# Mutating a minibinder against a jacalin-type lectin

The target was a jacalin-type lectin domain-containing protein from Solanaceae.

Target sequence: MNMVKVGPAGGSGGTIWDEKGRDQVAGIVVTYNEYAVHALQFLFYENGNLVLSNKHGDHRCENFRAVLFDYSSEFITSISGCFRTSYDFTKLKCISFGTNKGSYGPFGSTATSNVDTDFNFQLGNHRLFGGFHGSKTEYGVESIGIYVKPIMKDPQVKDEKDLLPPTYEDQLESSWT

Starting binder: MRKRRRLKLAKQLIELLIKQFKEESGEDVEYNVIIESKGFEIDVFLFVFIGGSIKIVHIQQIL

Structure prediction before any mutation:
């Protein structure tokens, strides 16, 4: 399956990172302060396990926000935010995530400036998310983008089950909560 | 039932984050968790103590 690389939005020149094909996103950890988003880290469901990605960005902040998705029924429908460019530096100022269940954010700075550049990746009401990519500098997240799965119109699909993720059956122990 | 699954996810993230904080600092890590449930939202606050520092992780979930 060929995915479409969307973006990145933001700047260029920093260190590139890539999470192509990691599409079962269970959460996002955002490190930020009142001025910018300094790092993003992703929680993926892979091979029956939850796995934290590498931390993408600057390691110096002490405040973290995380969003957790019920990945069996919740999927990303939009990613939006803005970048600020000062002289030679572009950094992610704020970021928000939309899902079929609601919205999370904005995380980061909400102060406005005439040097800010908005971005908005809309995936719609289908499970099309295919991964993240971006870049970082010593100042934090420099750029962010996504991978999007193609919308299937292929007559080779035999039934609708071939388009859905596998059903997961978990035995939940009621006593742990 | 949705709340139980959400709290399991939050616990798993916390375990992964605590492991990461230990590896990054090279120190033992102490932490406390506060859970608030209101309407269709669960908020989990993780307070992490490493040496003299406090890291705060606010985890948000929509039911």
């Amino acid at each position: 399956m060929n995915m479409v690389k969307v973006g990145p939005a933001g700047g260029s020149g920093g260190t590139i990172w890539d999470e192509k094909g990691r599409d079962q996103v269970a959460g996002i950890v955002v490190t930020y302060n009142e001025y910018a988003v300094h790092a993003l880290q992703f929680l993926f469901y892979e091979n029956g396990n939850l796995v934290l990605s590498n931390k993408h960005g600057d390691h110096r902040c002490e405040n973290f926000r995380a969003v957790l998705f019920d990945y069996s029924s919740e999927f990303i429908t939009s990613i939006s935010g803005c970048f600020r460019t000062s002289y030679d530096f572009t950094k992610l100022k704020c970021i928000s995530f939309g899902t079929n269940k609601g919205s999370y954010g904005p995380f980061g700075s909400t102060a406005t400036s005439n040097v800010d550049t908005d971005f908005n990746f809309q995936l719609g009401n289908h499970r099309l998310f295919g991964g993240f990519h971006g870049s970082k500098t010593e100042y934090g997240v420099e750029s962010i983008g996504i991978y999007v799965k193609p919308i299937m119109k292929d007559p080779q699909v035999k039934d609708e089950k071939d388009l859905l993720p596998p059903t997961y059956e978990d035995q939940l122990e009621s006593s742990w909560t | 039932m949705r709340k139980r699954r959400r709290l399991k996810l939050a616990k798993q993230l916390i375990e992964l984050l605590i492991k990461q904080f230990k590896e990054e600092s090279g120190e033992d890590v102490e932490y406390n968790v506060i859970i608030e449930s209101k309407g269709f939202e669960i908020d989990v606050f993780l307070f992490v103590f490493i040496g003299g520092s406090i890291k705060i992780v606010h985890i948000q979930q929509i039911l």

All structures and effects described here were computed, not measured, and may not reflect real binding.

## Round 1

Changing the binder's leucine 9 to tyrosine and glutamine 61 to lysine seemed to hurt predicted binding badly. On the binder's first helix, Tyr9 packed against target Leu50, Leu68 and Tyr71, where leucine had made only glancing contacts. However, binder Leu13 and position 61, on the third strand, both lost target Leu68. A bulky ring may have crowded this greasy patch, or lysine's charge may have suited it poorly.

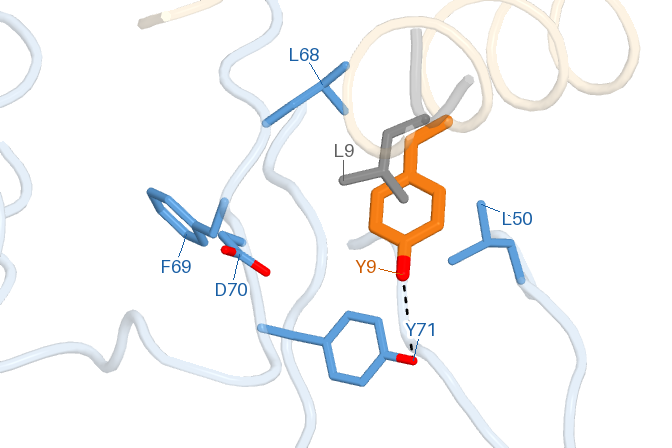
Leucine 9 to tyrosine near target Leu50, Leu68 and Tyr71, with the old side chain gray, the new orange and target residues blue. These views use one predicted model apiece and draw its polar contacts as dashes; only those that persist from model to model count as bonds in the text.

## Round 2

Introducing arginine 2 to isoleucine, valine 48 to alanine and isoleucine 62 to leucine gave an improvement in predicted binding. Ile2 removed a positive charge near target Lys101, while position 48 remained outside the interface. Binder Leu62 kept its hold on target Gly102 and Tyr104 and also reached Lys101. Reduced repulsion and better packing were both plausible causes. This design became the incumbent, the basis for further mutations.

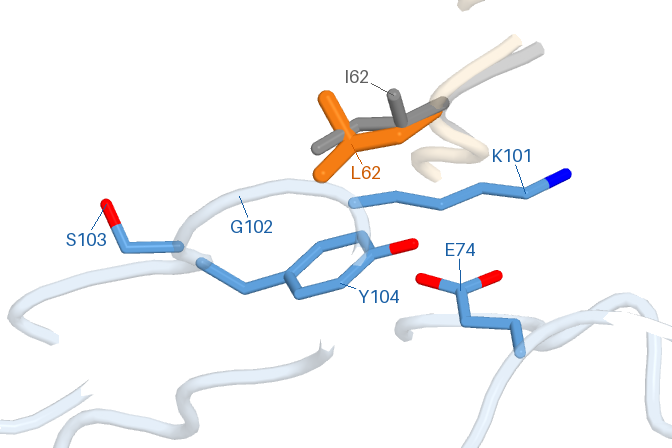
Isoleucine 62 to leucine beside target Lys101, Gly102 and Tyr104.

## Round 3

In silico, arginine 6 to histidine, phenylalanine 21 to arginine and histidine 58 to phenylalanine lowered affinity sharply. The pose shifted, and position 58 lost its backbone hydrogen bonds to target Phe64 and Ala66, which had paired binder and target strands. Position 6 lost a salt bridge to target Asp70. Arg21 traded packing on target Phe64 for a probably repulsive approach to target Lys55.

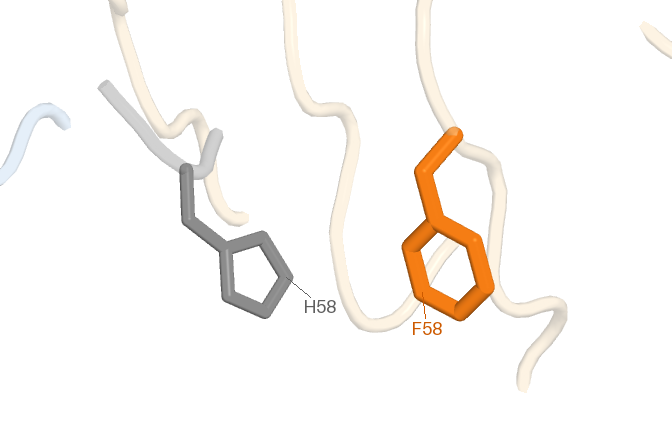
Histidine 58 to phenylalanine, with the old binder laid onto the new pose.

## Round 4

Alanine 10 to asparagine, isoleucine 56 to tyrosine and valine 57 to leucine marked a predicted regression from the incumbent. Asn10 pressed a polar amide against target Leu68, and Leu57 added packing on target Arg65. Tyr56 kept its backbone bond to target Phe64 but lost the one to target Glu62, suggesting frayed strand pairing.

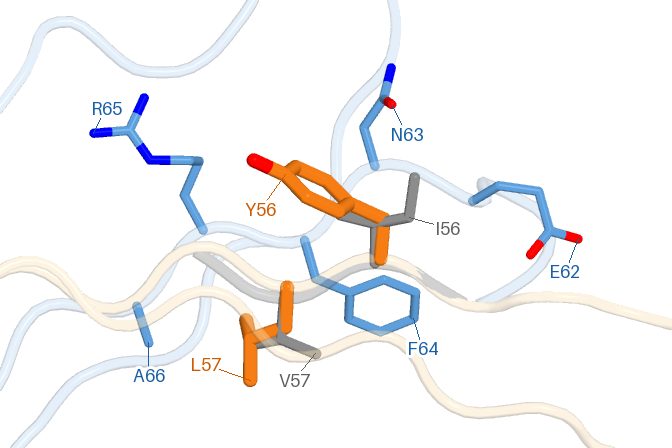
Isoleucine 56 to tyrosine and valine 57 to leucine along target Glu62 to Ala66.

## Round 5

With phenylalanine 21 to tryptophan and glutamate 24 to valine, modelled binding was likely far worse than the incumbent's. Trp21 still packed on target Phe64, but Val24 could not replace glutamate's salt bridge to target Lys55. That was the clearest loss, although the larger ring may also have fitted poorly.

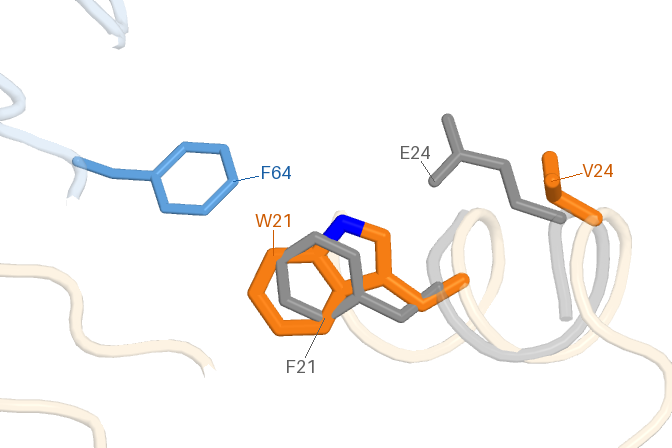
Phenylalanine 21 to tryptophan and glutamate 24 to valine, overlaid on the new pose with target Phe64.

## Round 6

The predicted effect of leucine 9 to threonine, serine 53 to arginine and glutamine 61 to alanine was an improvement. Thr9 kept target Leu68 but released Leu50, Ala61 merely brushed target Leu68 and Tyr104, and Arg53 grazed target Glu62. Meanwhile, binder Leu13 and Leu17 gained packing on target Leu52. Smaller side chains may have let the helix settle better. All three mutations were carried forward.

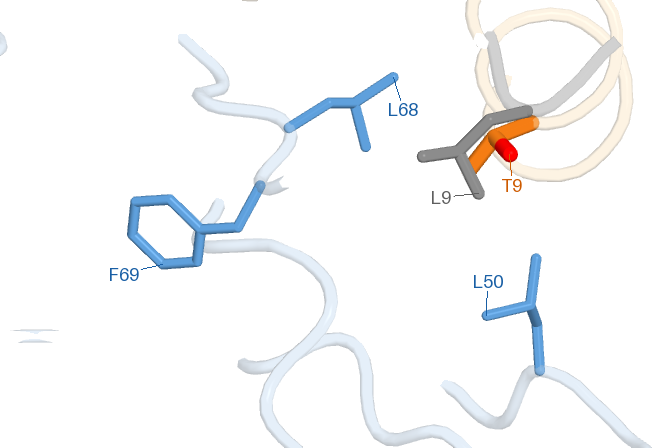
Leucine 9 to threonine near target Leu50, Leu68 and Phe69.

## Round 7

Changing isoleucine 54 to valine, isoleucine 56 to phenylalanine and glutamine 60 to tyrosine seemed to do little to predicted binding. Position 54 stayed peripheral, and the strand's backbone bonds survived. Tyr60 lost glutamine's hydrogen bond to target Arg65 but still packed on target Tyr104, suggesting that this bond was dispensable. The incumbent stayed.

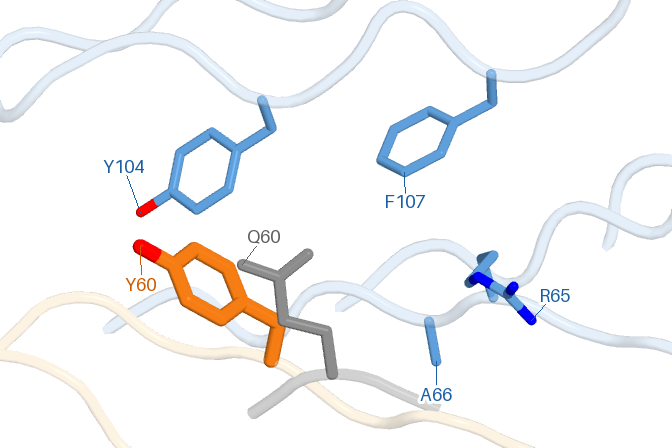
Glutamine 60 to tyrosine near target Arg65 and Tyr104.

## Round 8

Introducing threonine 9 to glycine and isoleucine 56 to leucine brought no real shift in predicted binding, and neither was kept. Gly9 gave up packing on target Leu68, perhaps offset by a new salt bridge from binder Arg6 to target Glu74. Leu56 retained both backbone bonds, which need no particular side chain.

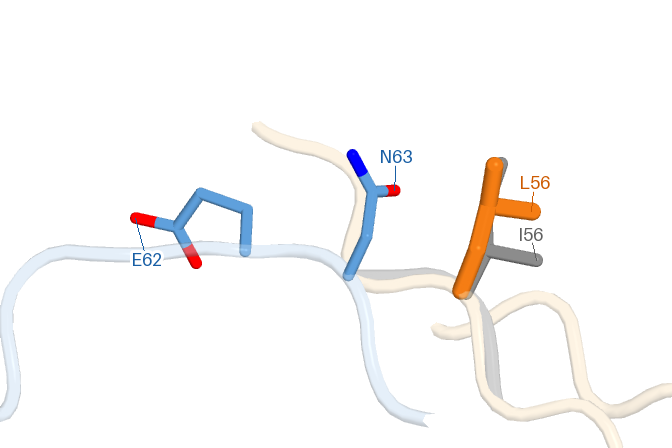
Isoleucine 56 to leucine, overlaid on the new pose beside target Glu62 and Asn63.

## Round 9

In silico, leucine 16 to methionine and isoleucine 56 to threonine left affinity about the same. Flexible Met16 added target Leu43 to its contacts with Leu50 and Leu52, and Thr56 hydrogen-bonded to target Asn63. Binder Leu13 and Leu17 lost target Leu52, however, so gains and losses may have cancelled. The incumbent remained.

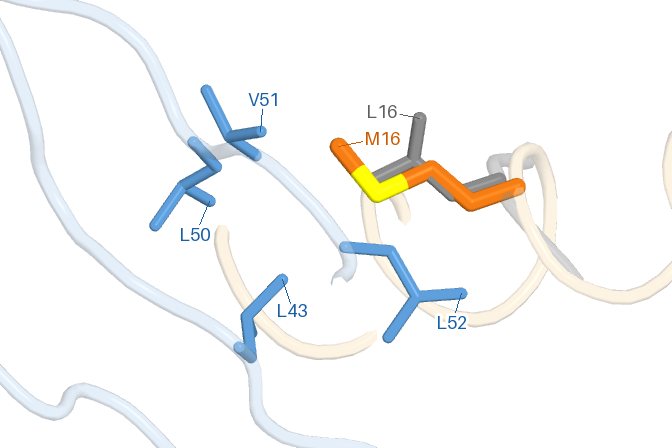
Leucine 16 to methionine among target Leu43, Leu50 and Leu52.

## Round 10

Isoleucine 56 to threonine, histidine 58 to lysine and leucine 62 to isoleucine produced a steep predicted regression. Strand pairing held, but Lys58 replaced a hydrogen bond to target Arg65 with a like charge beside it, and binder Ile62 lost target Lys101. Since Thr56 had been tolerated in round 9, the other two were likelier causes.

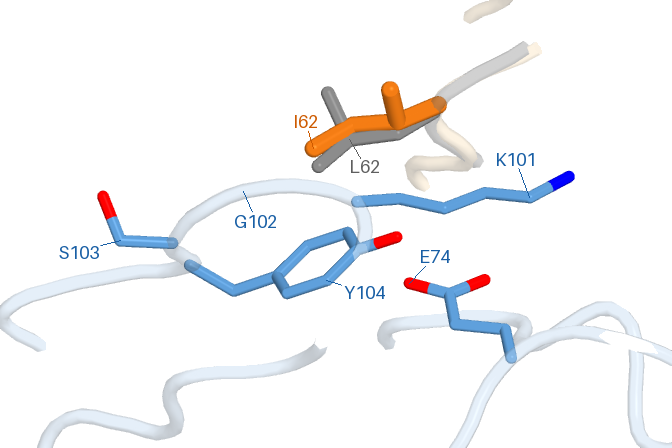
Leucine 62 to isoleucine near target Lys101, Gly102 and Tyr104.

## Round 11

After leucine 13 to glycine, glutamate 24 to glutamine and isoleucine 56 to valine, binding was predicted to fall far below the incumbent's. Leu13 had packed against target Leu43, Leu52 and Leu68, a space that glycine, a poor helix former, could not fill. Uncharged Gln24 lost the salt bridge to target Lys55, and Val56 lost its backbone bonds. Any of these could have mattered.

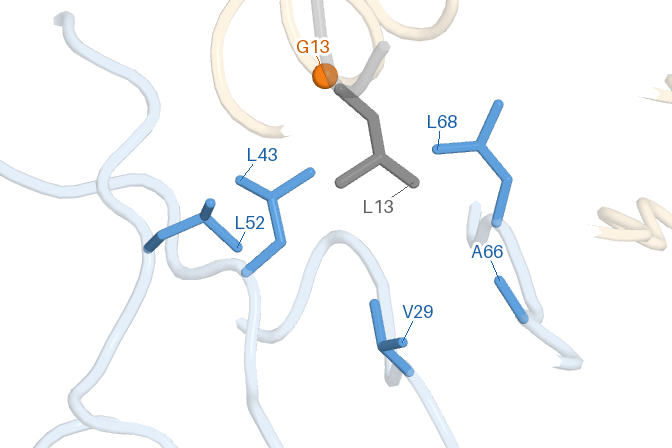
Leucine 13 to glycine facing target Val29, Leu43, Leu52 and Leu68.

## Round 12

The computed effect of leucine 17 to glutamine and leucine 62 to valine was a large reduction in binding. Gln17 kept target Leu52 and added hydrogen bonds to target Gln41 and Lys55. The shorter binder Val62 lost all steady contact, including its backbone bond to target Tyr104. The new polar bonds apparently could not compensate for a detached strand end.

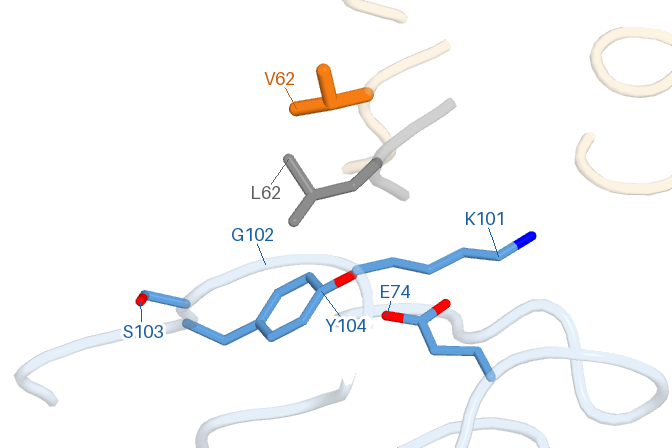
Leucine 62 to valine near target Lys101, Gly102 and Tyr104.

## Round 13

Changing glutamate 24 to serine, histidine 58 to arginine and glutamine 60 to asparagine seemed to hurt modelled binding greatly. Ser24 lost the salt bridge to target Lys55. Arg58 set a positive charge beside target Arg65 and lost the backbone bond to target Phe64. The shorter Asn60 reached neither target Arg65 nor Tyr104.

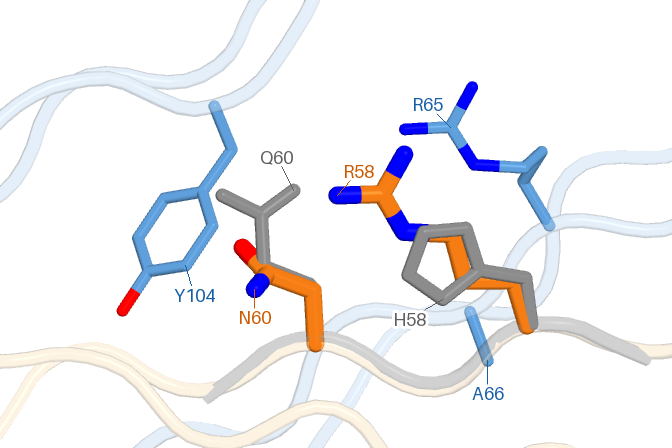
Glutamine 60 to asparagine and histidine 58 to arginine, overlaid on the new pose near target Arg65, Ala66 and Tyr104.

## Round 14

Introducing arginine 6 to leucine and isoleucine 54 to arginine improved predicted binding. Arg6 had hydrogen-bonded to the backbone of target Leu68 but sat near positive target Lys101. Leu6 removed that charge and packed on target Leu68 and Asp70, while binder Arg5 gained a hydrogen bond to target Ser72. Arg54 only skimmed target Glu62, making position 6 the likelier contributor. This became the incumbent.

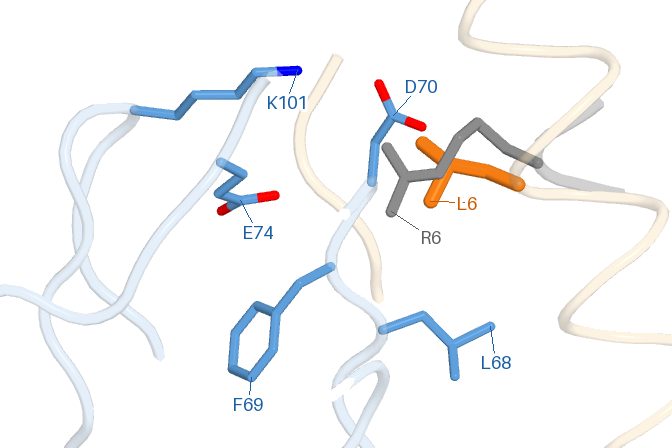
Arginine 6 to leucine near target Leu68, Asp70 and Lys101.

## Round 15

In silico, glutamate 23 to aspartate, aspartate 28 to glutamate and isoleucine 56 to threonine scarcely altered affinity. The two acidic positions made no steady target contact before or after. Thr56 again hydrogen-bonded to target Asn63 without evident benefit, perhaps because water could satisfy those groups equally well. Nothing was carried forward.

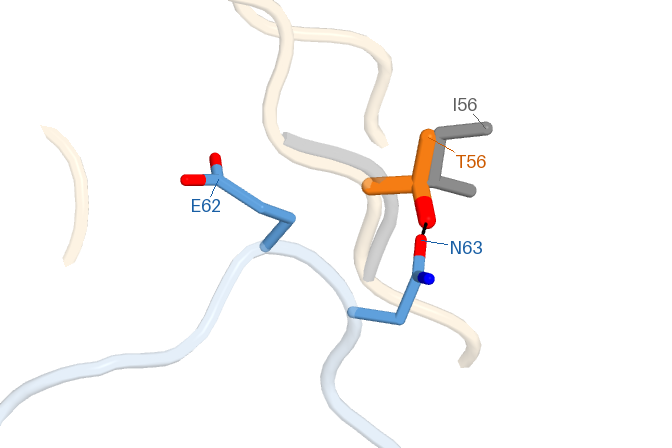
Isoleucine 56 to threonine, overlaid on the new pose beside target Glu62 and Asn63.

## Round 16

Leucine 6 to methionine, histidine 58 to glutamine and isoleucine 59 to phenylalanine brought a large predicted regression. Met6 added target Phe69, Gln58 reproduced histidine's contacts, and Phe59 still packed on target Ala66 and Leu68. Only binder Ile2's packing on target Asp70 disappeared, so the contacts did not explain the decline.

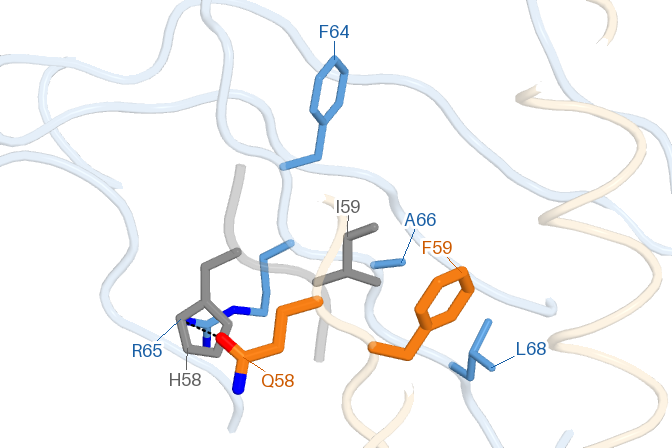
Histidine 58 to glutamine and isoleucine 59 to phenylalanine along target Phe64, Arg65, Ala66 and Leu68.

## Round 17

With arginine 5 to lysine, leucine 17 to glutamate and isoleucine 56 to serine, expected binding was far worse than the incumbent's. Lys5 preserved the bonds to target Asp70 and Ser72, and Ser56 kept the strand pairing. Glu17 lost leucine's packing on target Leu52. As in round 12, a polar residue probably suited this greasy site poorly.

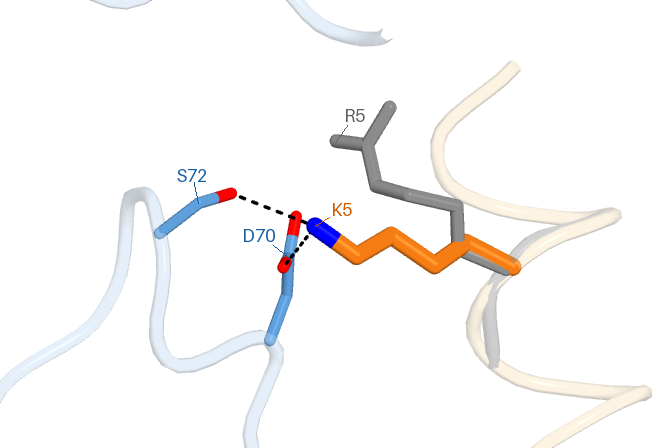
Arginine 5 to lysine, overlaid on the new pose beside target Asp70 and Ser72.

## Round 18

The predicted effect of lysine 55 to arginine, isoleucine 56 to leucine and isoleucine 59 to lysine was a severe reduction in binding. The binder could not be placed reliably, leaving its new contacts unknown. Binder Lys55 had paired with target Glu62, and Ile59 had covered target Ala66 and Leu68. Since Leu56 had been tolerated and Arg55 conserved charge, putting Lys59 into a hydrophobic site was the leading suspect.

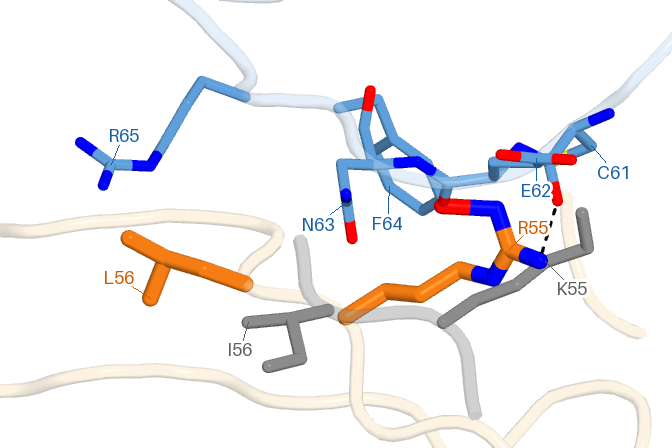
Lysine 55 to arginine and isoleucine 56 to leucine near target Cys61 to Arg65.

## Round 19

Changing leucine 6 to valine, glutamine 12 to tyrosine and leucine 62 to phenylalanine seemed to hurt predicted binding. Tyr12 kept target Leu50 and added Leu172, but the shorter Val6 lost target Asp70 and only grazed Leu68. Binder Phe62 added target Ser103 yet lost the backbone bond to Tyr104. The extra packing apparently did not repay these losses.

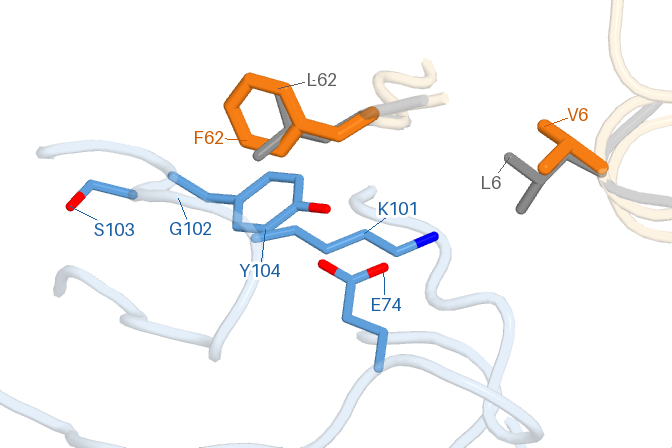
Leucine 62 to phenylalanine and leucine 6 to valine, overlaid on the new pose with target Glu74 and Lys101 to Tyr104.

## What the target wants

The round 14 design, combining the mutations of rounds 2, 6 and 14, was best overall. It had a confidently modelled interface and was predicted to bind far better than the start.

Final binder: MIKRRLLKTAKQLIELLIKQFKEESGEDVEYNVIIESKGFEIDVFLFAFIGGRRKIVHIQALL

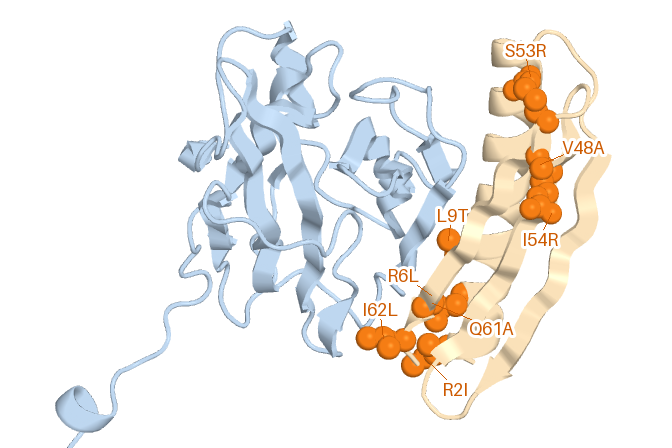
The final complex, with the target pale blue, the binder pale orange and mutated side chains as orange spheres.

Because mutations came in groups, individual preferences remained inferences. The predictions favored a binder strand paired through positions 56, 58 and 60 with the backbone of target Glu62, Phe64, Ala66 and Leu68. Position 56 tolerated several side chains, whereas every design replacing His58 fared far worse. They also favored Ile59 over target Ala66 and Leu68, and binder Leu62, which both packed on target Lys101 and kept the backbone bond to Tyr104.

On the helix, the predictions favored hydrophobic residues at 6, 13, 16 and 17 against the target's leucine-rich surface, Phe21 on target Phe64, and a small residue at 9. The favored designs kept three salt bridges: binder Arg5 to target Asp70, binder Glu24 to target Lys55, and binder Lys55 to target Glu62. The predictions argued against positive charge near target Arg65 or Lys101, polar residues at 17 or 59, and added contacts that came at the expense of backbone hydrogen bonds.